The target is a tail assembly chaperone, or possibly one domain of it: MATSVYTVEEIVLQDGNEVTLKPLNIKNLRKFMKKFKELDGLKDDDQVVDFLIEVGQLCLSSLYKEYEDTEKFEDAVDMPTVHKIIEICGGVKLNDPELMAAAAAAMEQAGTS

The starting binder is a nanobody: EVQLVESGGGVVQPGGSLRLSCVASRIDYNLFLMAWYRQTPGNQRDWLATILSDITTNYADSVKGRFTVSRDNAKNTVYLQMNSLRPEDTALYYCRDLEYNYWGQGTLVTVSS

Backbone model:
Amino acid sequence: MATSVYTVEEIVLQDGNEVTLKPLNIKNLRKFMKKFKELDGLKDDDQVVDFLIEVGQLCLSSLYKEYEDTEKFEDAVDMPTVHKIIEICGGVKLNDPELMAAAAAAMEQAGTS
Amino acid sequence: EVQLVESGGGVVQPGGSLRLSCVASRIDYNLFLMAWYRQTPGNQRDWLATILSDITTNYADSVKGRFTVSRDNAKNTVYLQMNSLRPEDTALYYCRDLEYNYWGQGTLVTVSS
């Protein structure tokens, strides 16, 4: 497999920092898929705003370690920003067949853990 | 303020197929993290599938391999393709926005000979 030319998305967070978003590596994609599995069987009253914030933090902190601090992360983002982070980092636009195969394998791994 | 609208339900024979659709009542509301459920009278809604992207999906064991959830972002629409339908699939089918906990009114699927 040749390395794909990645598309970066540059955004300015509410703390003034400029960050460059890109798809998760396989290690962090596995963590993402494990979190996604937590949504199985949600009851009528359950809400998932915390899930989206946690996944957004996973994505951003994988690229910028300072955002492992939850207070710093939550001060820097709003929900539209969280959506953007997830869209870019979570591979919503995967066009690379090898990356799509890796994501599928990561999903199978998360389902067996 | 936002309502989800399911469509595509109907009466089919066992072994048949249907495709359900889910749209938001407002064109400026983007569907992000969505799920499908179904309900028979007197019972709780049963989770069927969750979707974030075409490769980030998960399914209940009872429908895995027969149902496929997908999305078309250009139409802001989420789909549930139901194949190899069985009489026990007869139910009212709902889409749900997991982030804000919006539900549709449901679309009825009846599988009978």
């Amino acid at each position: 497999m040749a390395t794909s030319v990645y598309t970066v998305e540059e955004i300015v967070l509410q703390d003034g920092n400029e960050v460059t978003l890109k798809p998760l590596n396989i290690k962090n994609l596995r963590k993402f898929m494990k979190k996604f599995k937590e949504l199985d069987g949600l009851k009528d009253d359950d809400q998932v705003v915390d899930f989206l914030i946690e996944v957004g933090q996973l994505c951003l902190s994988s690229l910028y370690k300072e955002y492992e601090d939850t207070e710093k992360f939550e001060d820097a983002v709003d929900m539209p920003t969280v959506h953007k982070i997830i869209e870019i980092c979570g591979g919503v636009k995967l066009n690379d067949p090898e990356l799509m195969a890796a994501a599928a394998a990561a999903m199978e791994q998360a389902g067996t853990s | 303020e936002v309502q989800l609208v399911e469509s595509g339900g109907g009466v089919v024979q066992p072994g048949g197929s249907l495709r359900l659709s889910c749209v938001a009542s407002r064109i400026d509301y983007n569907l992000f993290l969505m799920a499908w459920y179904r309900q028979t009278p007197g019972n709780q809604r049963d989770w069927l599938a969750t979707i974030l992207s075409d490769i980030t999906t998960n399914y209940a064991d009872s429908v895995k391999g027969r149902f496929t959830v997908s999305r078309d972002n250009a139409k802001n629409t989420v789909y549930l393709q139901m194949n190899s339908l069985r009489p026990e699939d007869t139910a009212l089918y709902y889409c749900r926005d997991l982030e804000y906990n919006y539900w549709g009114q449901g679309t009825l699927v009846t599988v009978s000979s």

Residues are numbered sequentially along each chain, without an antibody numbering scheme. The site on the target is largely helical, with hydrophobic F32, F36, L39, V48, F51, L52 and I86 bordered by H83 and an acidic stretch from D40 to D46. The nanobody meets it with its CDR loops and part of its framework. Every structure and outcome described here is computed rather than measured.

The first variant combines I51L and T56V in CDR2 with N101V in CDR3. Binder I51 grazes target F36, T56 rests on target M33 and F36, and N101 hydrogen-bonds to the target's D44 backbone. According to the prediction, these substitutions make the binder far worse at holding the target. No reliable pose emerges. Valine cannot make asparagine's side-chain hydrogen bond, but any of the changes could be responsible.

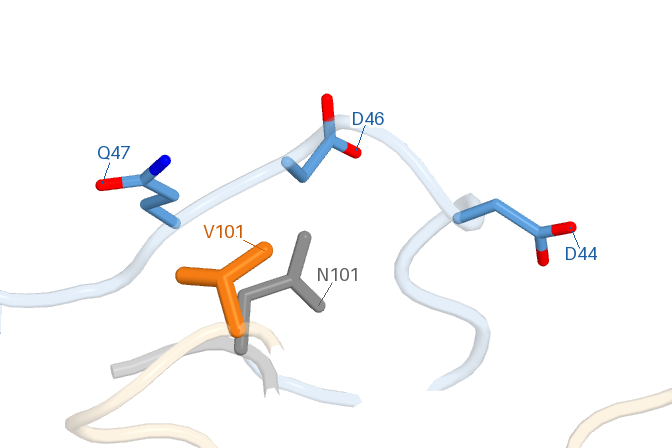
N101V laid onto the earlier pose near target D44, D46 and Q47, with the old side chain gray, the new one orange and target residues blue. Each close-up shows one of several predicted models, with close polar atoms joined by dashes; the discussion ignores those that don't recur across predictions.

Returning to the start, the next variant makes T56L, T57M and R96D. Binder T56 touches target M33 and F36, T57 brushes F36 and M107, and R96 in CDR3 hydrogen-bonds to the target backbone at K43, D44 and D46. Following these changes, the binder is expected to bind about as tightly as before. In a shifted pose, L56 also reaches target F32, while D96 has no steady partner. Extra hydrophobic contact may offset the lost hydrogen bonds. The starting design stays.

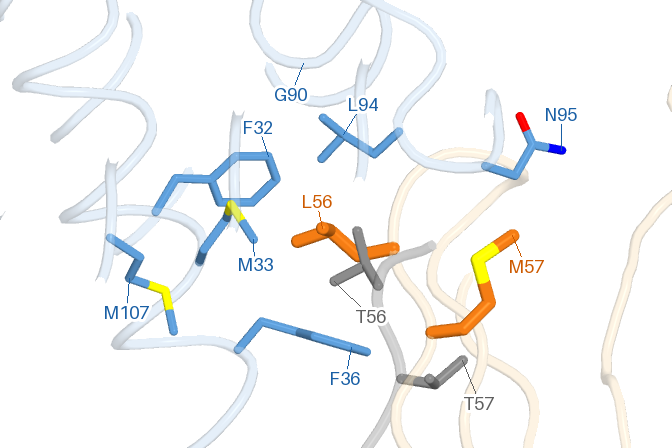
T56L and T57M with target F32, M33, F36 and M107.

Next come F32M and L98F. Binder F32 in CDR1 lies against target L52, H83 and I86, and L98 in CDR3 against target L42 and V48. Predicted binding with this pair worsens sharply, and the binder cannot be placed with confidence. Methionine may fill the ring's space poorly, or phenylalanine may crowd position 98.

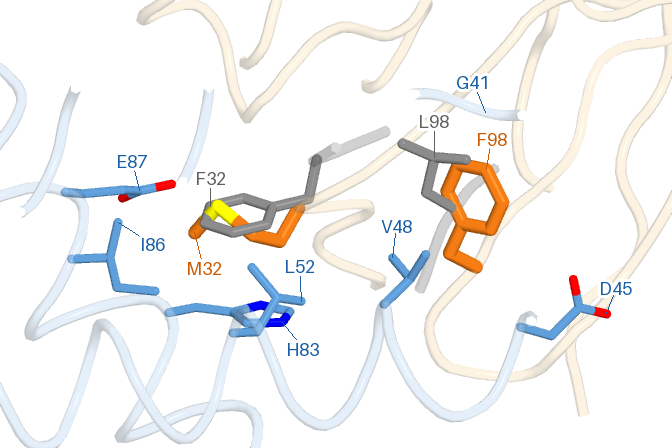
F32M and L98F with target V48, L52, H83 and I86.

L52F and T57W enlarge the binder's CDR2, where L52 touches target F32 and F36 and T57 only skims the surface. The prediction makes the binder no better or worse at holding the target. The pose moves, with F52 meeting target F36 and I86 and W57 meeting F36, while binder L33 loses target F51. The rings seem to trade one set of contacts for another, and neither is kept.

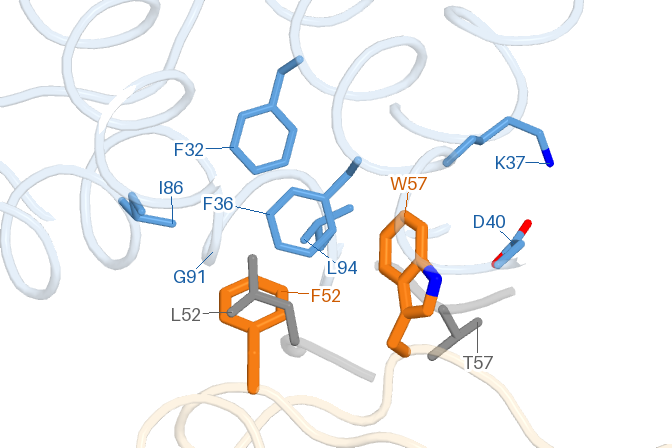
L52F and T57W with target F32, F36 and I86.

Another variant carries T56W, N58S and R96K. Binder T56 sits on target M33 and F36, N58 hydrogen-bonds to target D40, and R96 bonds to the backbone around target D44. Following these substitutions, the binder is predicted to bind more tightly, and it becomes the best design so far. W56 spreads over target L29, F32, M33, F36 and M107 and hydrogen-bonds to the G90 backbone. S58 bonds to target K37 and D40, while K96 makes only slight contact. Tryptophan's broad ring and its NH plausibly suit this patch, though its share of the gain is not isolated.

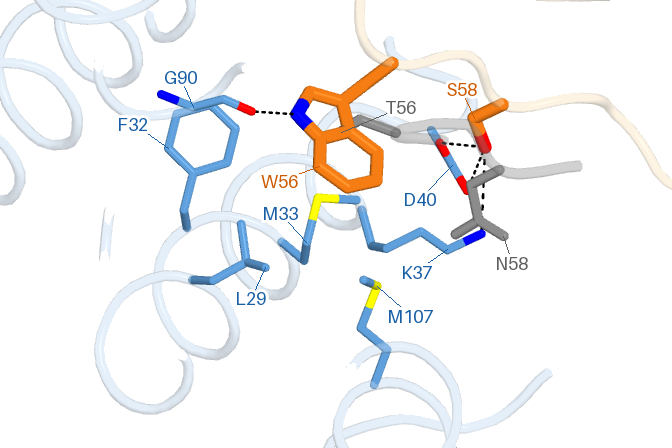
T56W and N58S with target L29, F32, M33, K37, D40 and G90.

On this new background come F32L, S58F and E99T. Binder F32 contacts target L52, H83, I86 and E87, S58 bonds to target K37 and D40, and E99 in CDR3 bonds to target H83. Modelled binding worsens greatly, with no trustworthy pose. Losing a ring at 32, putting one among charges at 58 and shortening 99 could each do harm.

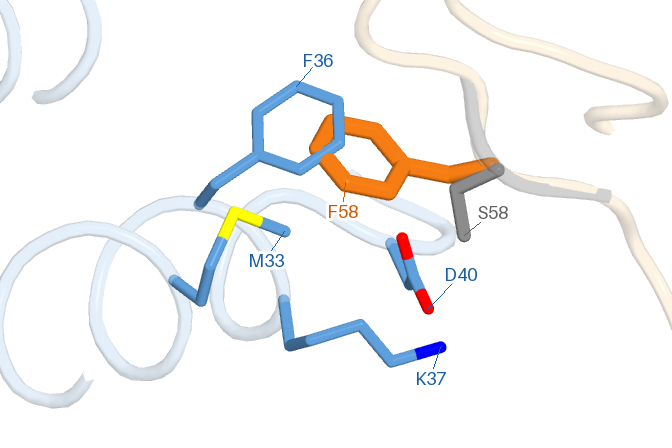
S58F laid onto the earlier pose near target F36, K37 and D40.

The next substitutions are S53A, S58Q and Y100I. Binder S53 hydrogen-bonds to target E87, S58 to target K37 and D40, and Y100 has no stable contact. According to the prediction, the binder becomes worse at holding the target. A53 loses its partner, Q58 only grazes target D40, and I100 stays out of contact. Glutamine may be too long to reproduce serine's bonds.

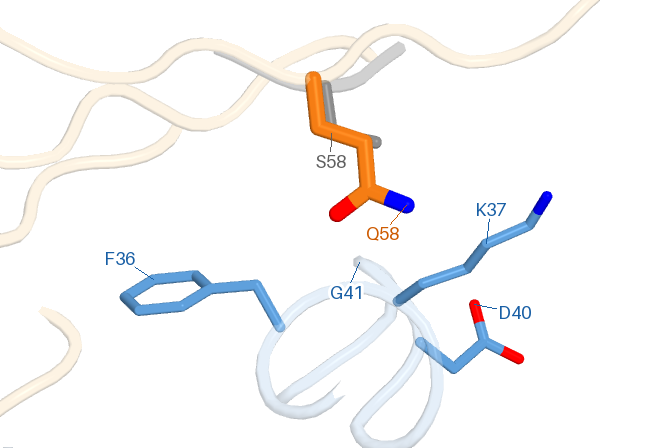
S58Q with target F36, K37, D40 and G41.

S53L is then paired with N101G. Binder S53 bonds to target E87, while N101 lightly touches target D44 and D45. Following this pair, the binder is expected to bind less tightly. L53 leans on target E87, but the pose changes, and binder F32 and L33 lose target E87 and F51 respectively. Glycine may loosen CDR3, although the two effects cannot be separated here.

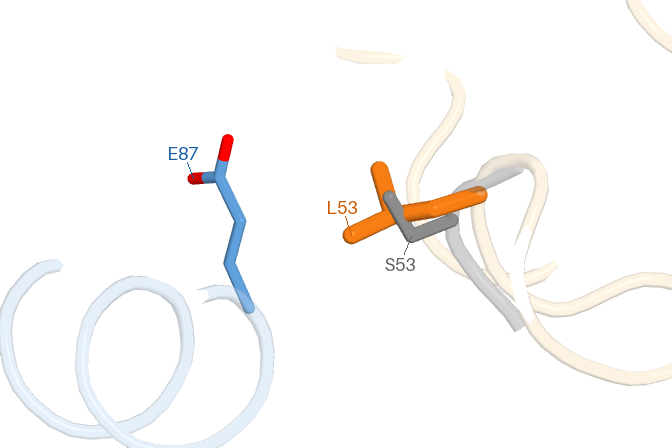
S53L beside target E87.

L33Y, I55H and N101K alter each of the CDRs. Binder L33 nestles against target L39 and F51, I55 lies along target E87, G90 and G91, and N101 is near target D44 and D45. Predicted binding worsens drastically, and no dependable complex forms in the model. One possibility is that tyrosine is too large and polar for leucine's hydrophobic niche.

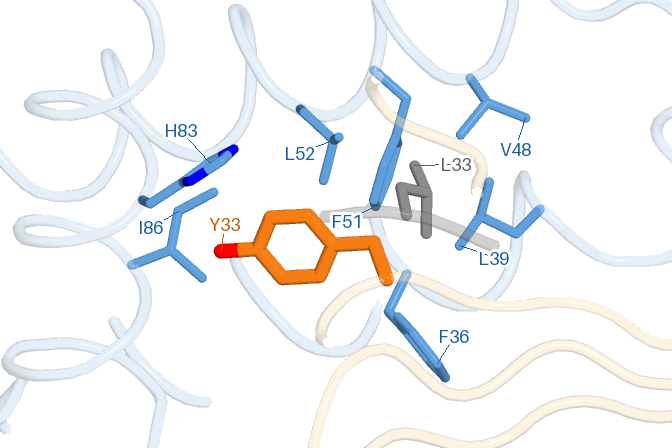
L33Y with target F36, L39, V48, F51 and L52.

F32Y, S53R and E99H all face the target's H83 helix. There, binder F32 touches H83, I86 and E87, S53 bonds to E87, and E99 bonds to H83. The prediction makes this binder much worse at holding the target, and its placement is uncertain. Arginine could in principle pair with target E87, but added bulk or the loss of the E99 carboxylate may outweigh that.

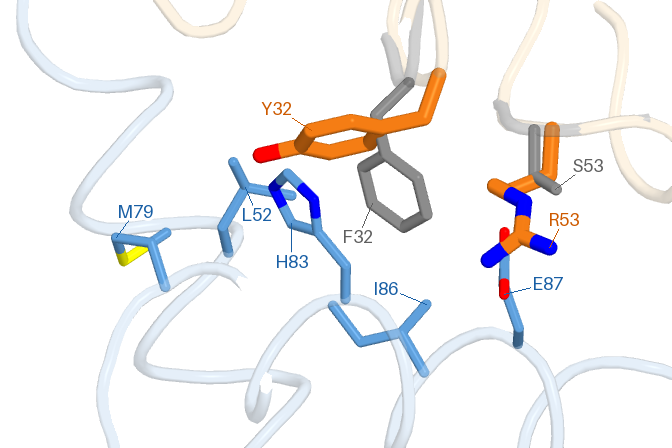
S53R and F32Y laid onto the earlier pose near target L52, H83, I86 and E87.

The following variant has D54E, I55M and L98S. Binder D54 skims target K93, I55 lies by target E87, G90 and G91, and L98 covers target V48. With these changes, the binder is predicted to bind less tightly. M55 reaches target F32, I86 and L94 in an altered pose, but S98 scarcely meets target V48 and binder L33 loses target F51. Gains at one loop apparently fail to repay losses elsewhere.

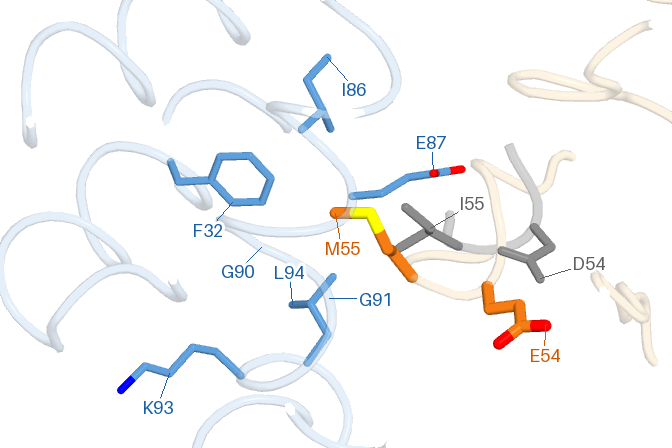
I55M and D54E with target F32, I86, E87, G90, K93 and L94.

L52Q, S53A and L98F come next. Binder L52 sits among target F32, F36 and I86, S53 bonds to target E87, and L98 rests on target V48. Computed binding worsens severely, leaving no credible pose. Burying a polar amide among hydrophobic side chains is probably costly, though S53A and L98F have each appeared in another weaker variant.

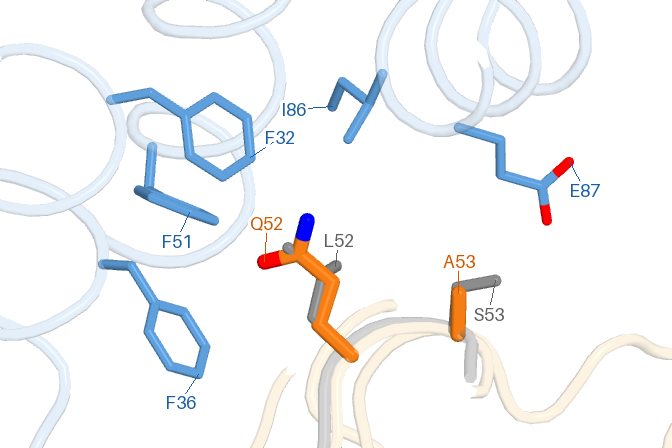
L52Q and S53A laid onto the earlier pose near target F32, F36, I86 and E87.

Y29H and T50N change a binder CDR1 residue with no steady contact and a CDR2 residue touching target F36. According to the prediction, the binder holds the target about as well as the best design so far. N50 keeps F36 and adds a hydrogen bond to the target's L39 backbone, while H29 makes no lasting contact. Binder N30 and S58 lose bonds to target H83 and K37, perhaps cancelling the gain. The pair is not retained.

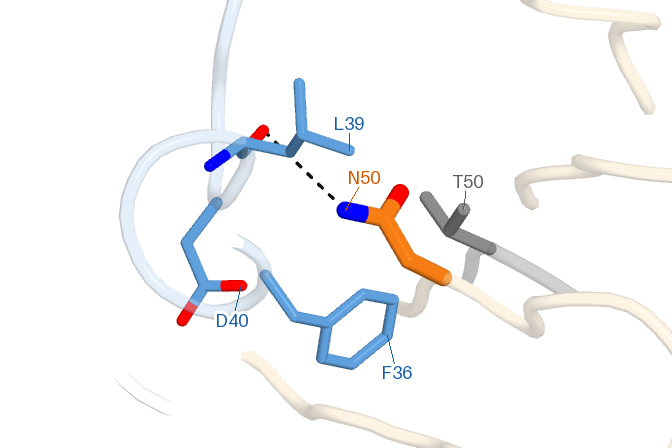
T50N with target F36, L39 and D40.

T50N is also tried with S53L, replacing the binder threonine on target F36 and the serine bonded to target E87. Following these substitutions, the binder is expected to bind more tightly, and both are carried forward. N50 again bonds to the target's L39 backbone, L53 lies against target I86 and E87, and binder N101 gains a bond to target D45. Neither substitution helped in its earlier pairing, so they may work together, or their earlier partners may have masked a benefit.

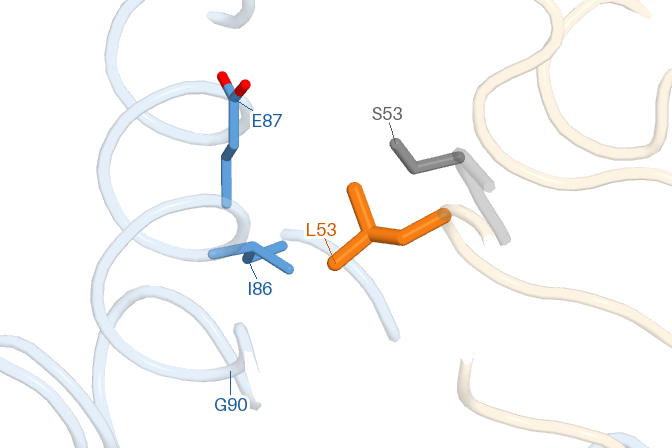
S53L with target I86, E87 and G90.

L52I and L53V then reshape that part of CDR2. Binder L52 contacts target F32, F36 and F51, and L53 contacts target I86 and E87. Predicted binding worsens markedly. The binder shifts, I52 meets target F36 and L39 but loses F32 and F51, and V53 hardly reaches target E87. Both replacements are hydrophobic but branch next to the backbone, suggesting that shape and reach matter.

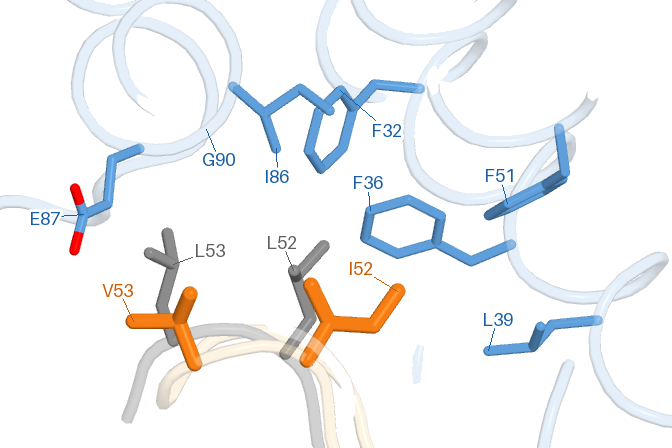
L52I and L53V with target F32, F36, L39, F51, I86 and E87.

Another variant makes L53T, I55Q and E99L. Binder L53 touches target I86 and E87, I55 lies along target G91, V92 and K93, and E99 bonds to target H83. The prediction makes the binder far worse at holding the target and gives no reliable structure. Polar groups in place of hydrophobic contacts, or leucine's inability to bond to H83, could explain this.

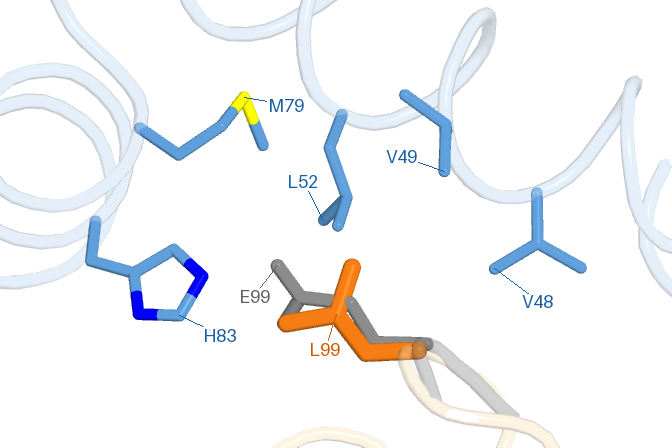
E99L laid onto the earlier pose near target V48, L52, M79 and H83.

The best design overall carries T50N, S53L, T56W, N58S and R96K. It has a confidently modelled interface and is predicted to bind far better than the start: EVQLVESGGGVVQPGGSLRLSCVASRIDYNLFLMAWYRQTPGNQRDWLANILLDIWTSYADSVKGRFTVSRDNAKNTVYLQMNSLRPEDTALYYCKDLEYNYWGQGTLVTVSS

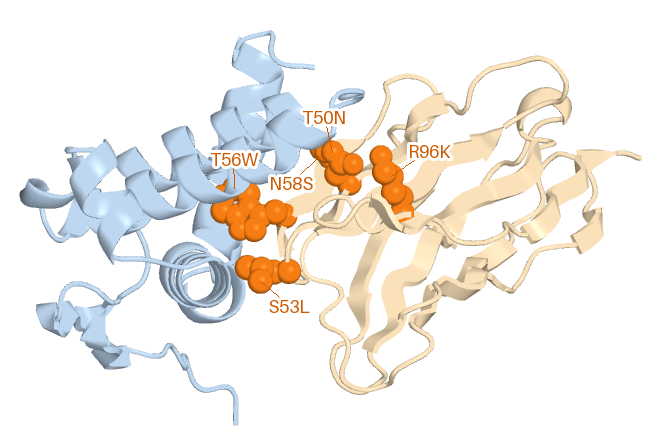
The final complex, with the target pale blue, the binder pale orange and side chains that differ from the start as orange spheres.

The predictions favor a binder that covers this target's hydrophobic helical surfaces with well-fitted side chains. Tryptophan at binder position 56 spans target L29, F32, M33 and F36, and leucines at 52 and 53 cover the surface from target F36 to I86. Binder F32, L33, I55 and L98 complete the packing. Position 52 appears to accept phenylalanine too, without evident gain.

Around that packing, the predictions favor polar side chains that reach specific partners: binder N50 to the target's L39 backbone, a small S58 to target D40, E99 to target H83, and K96 and N101 to target D45.

They argue against polar or beta-branched replacements at binder position 52, long or bulky ones at 58, and replacing F32, L33, I55, L98, E99 or N101 in the ways tried. Because every variant changes more than one residue, these preferences are inferred from combinations and remain uncertain for any single position.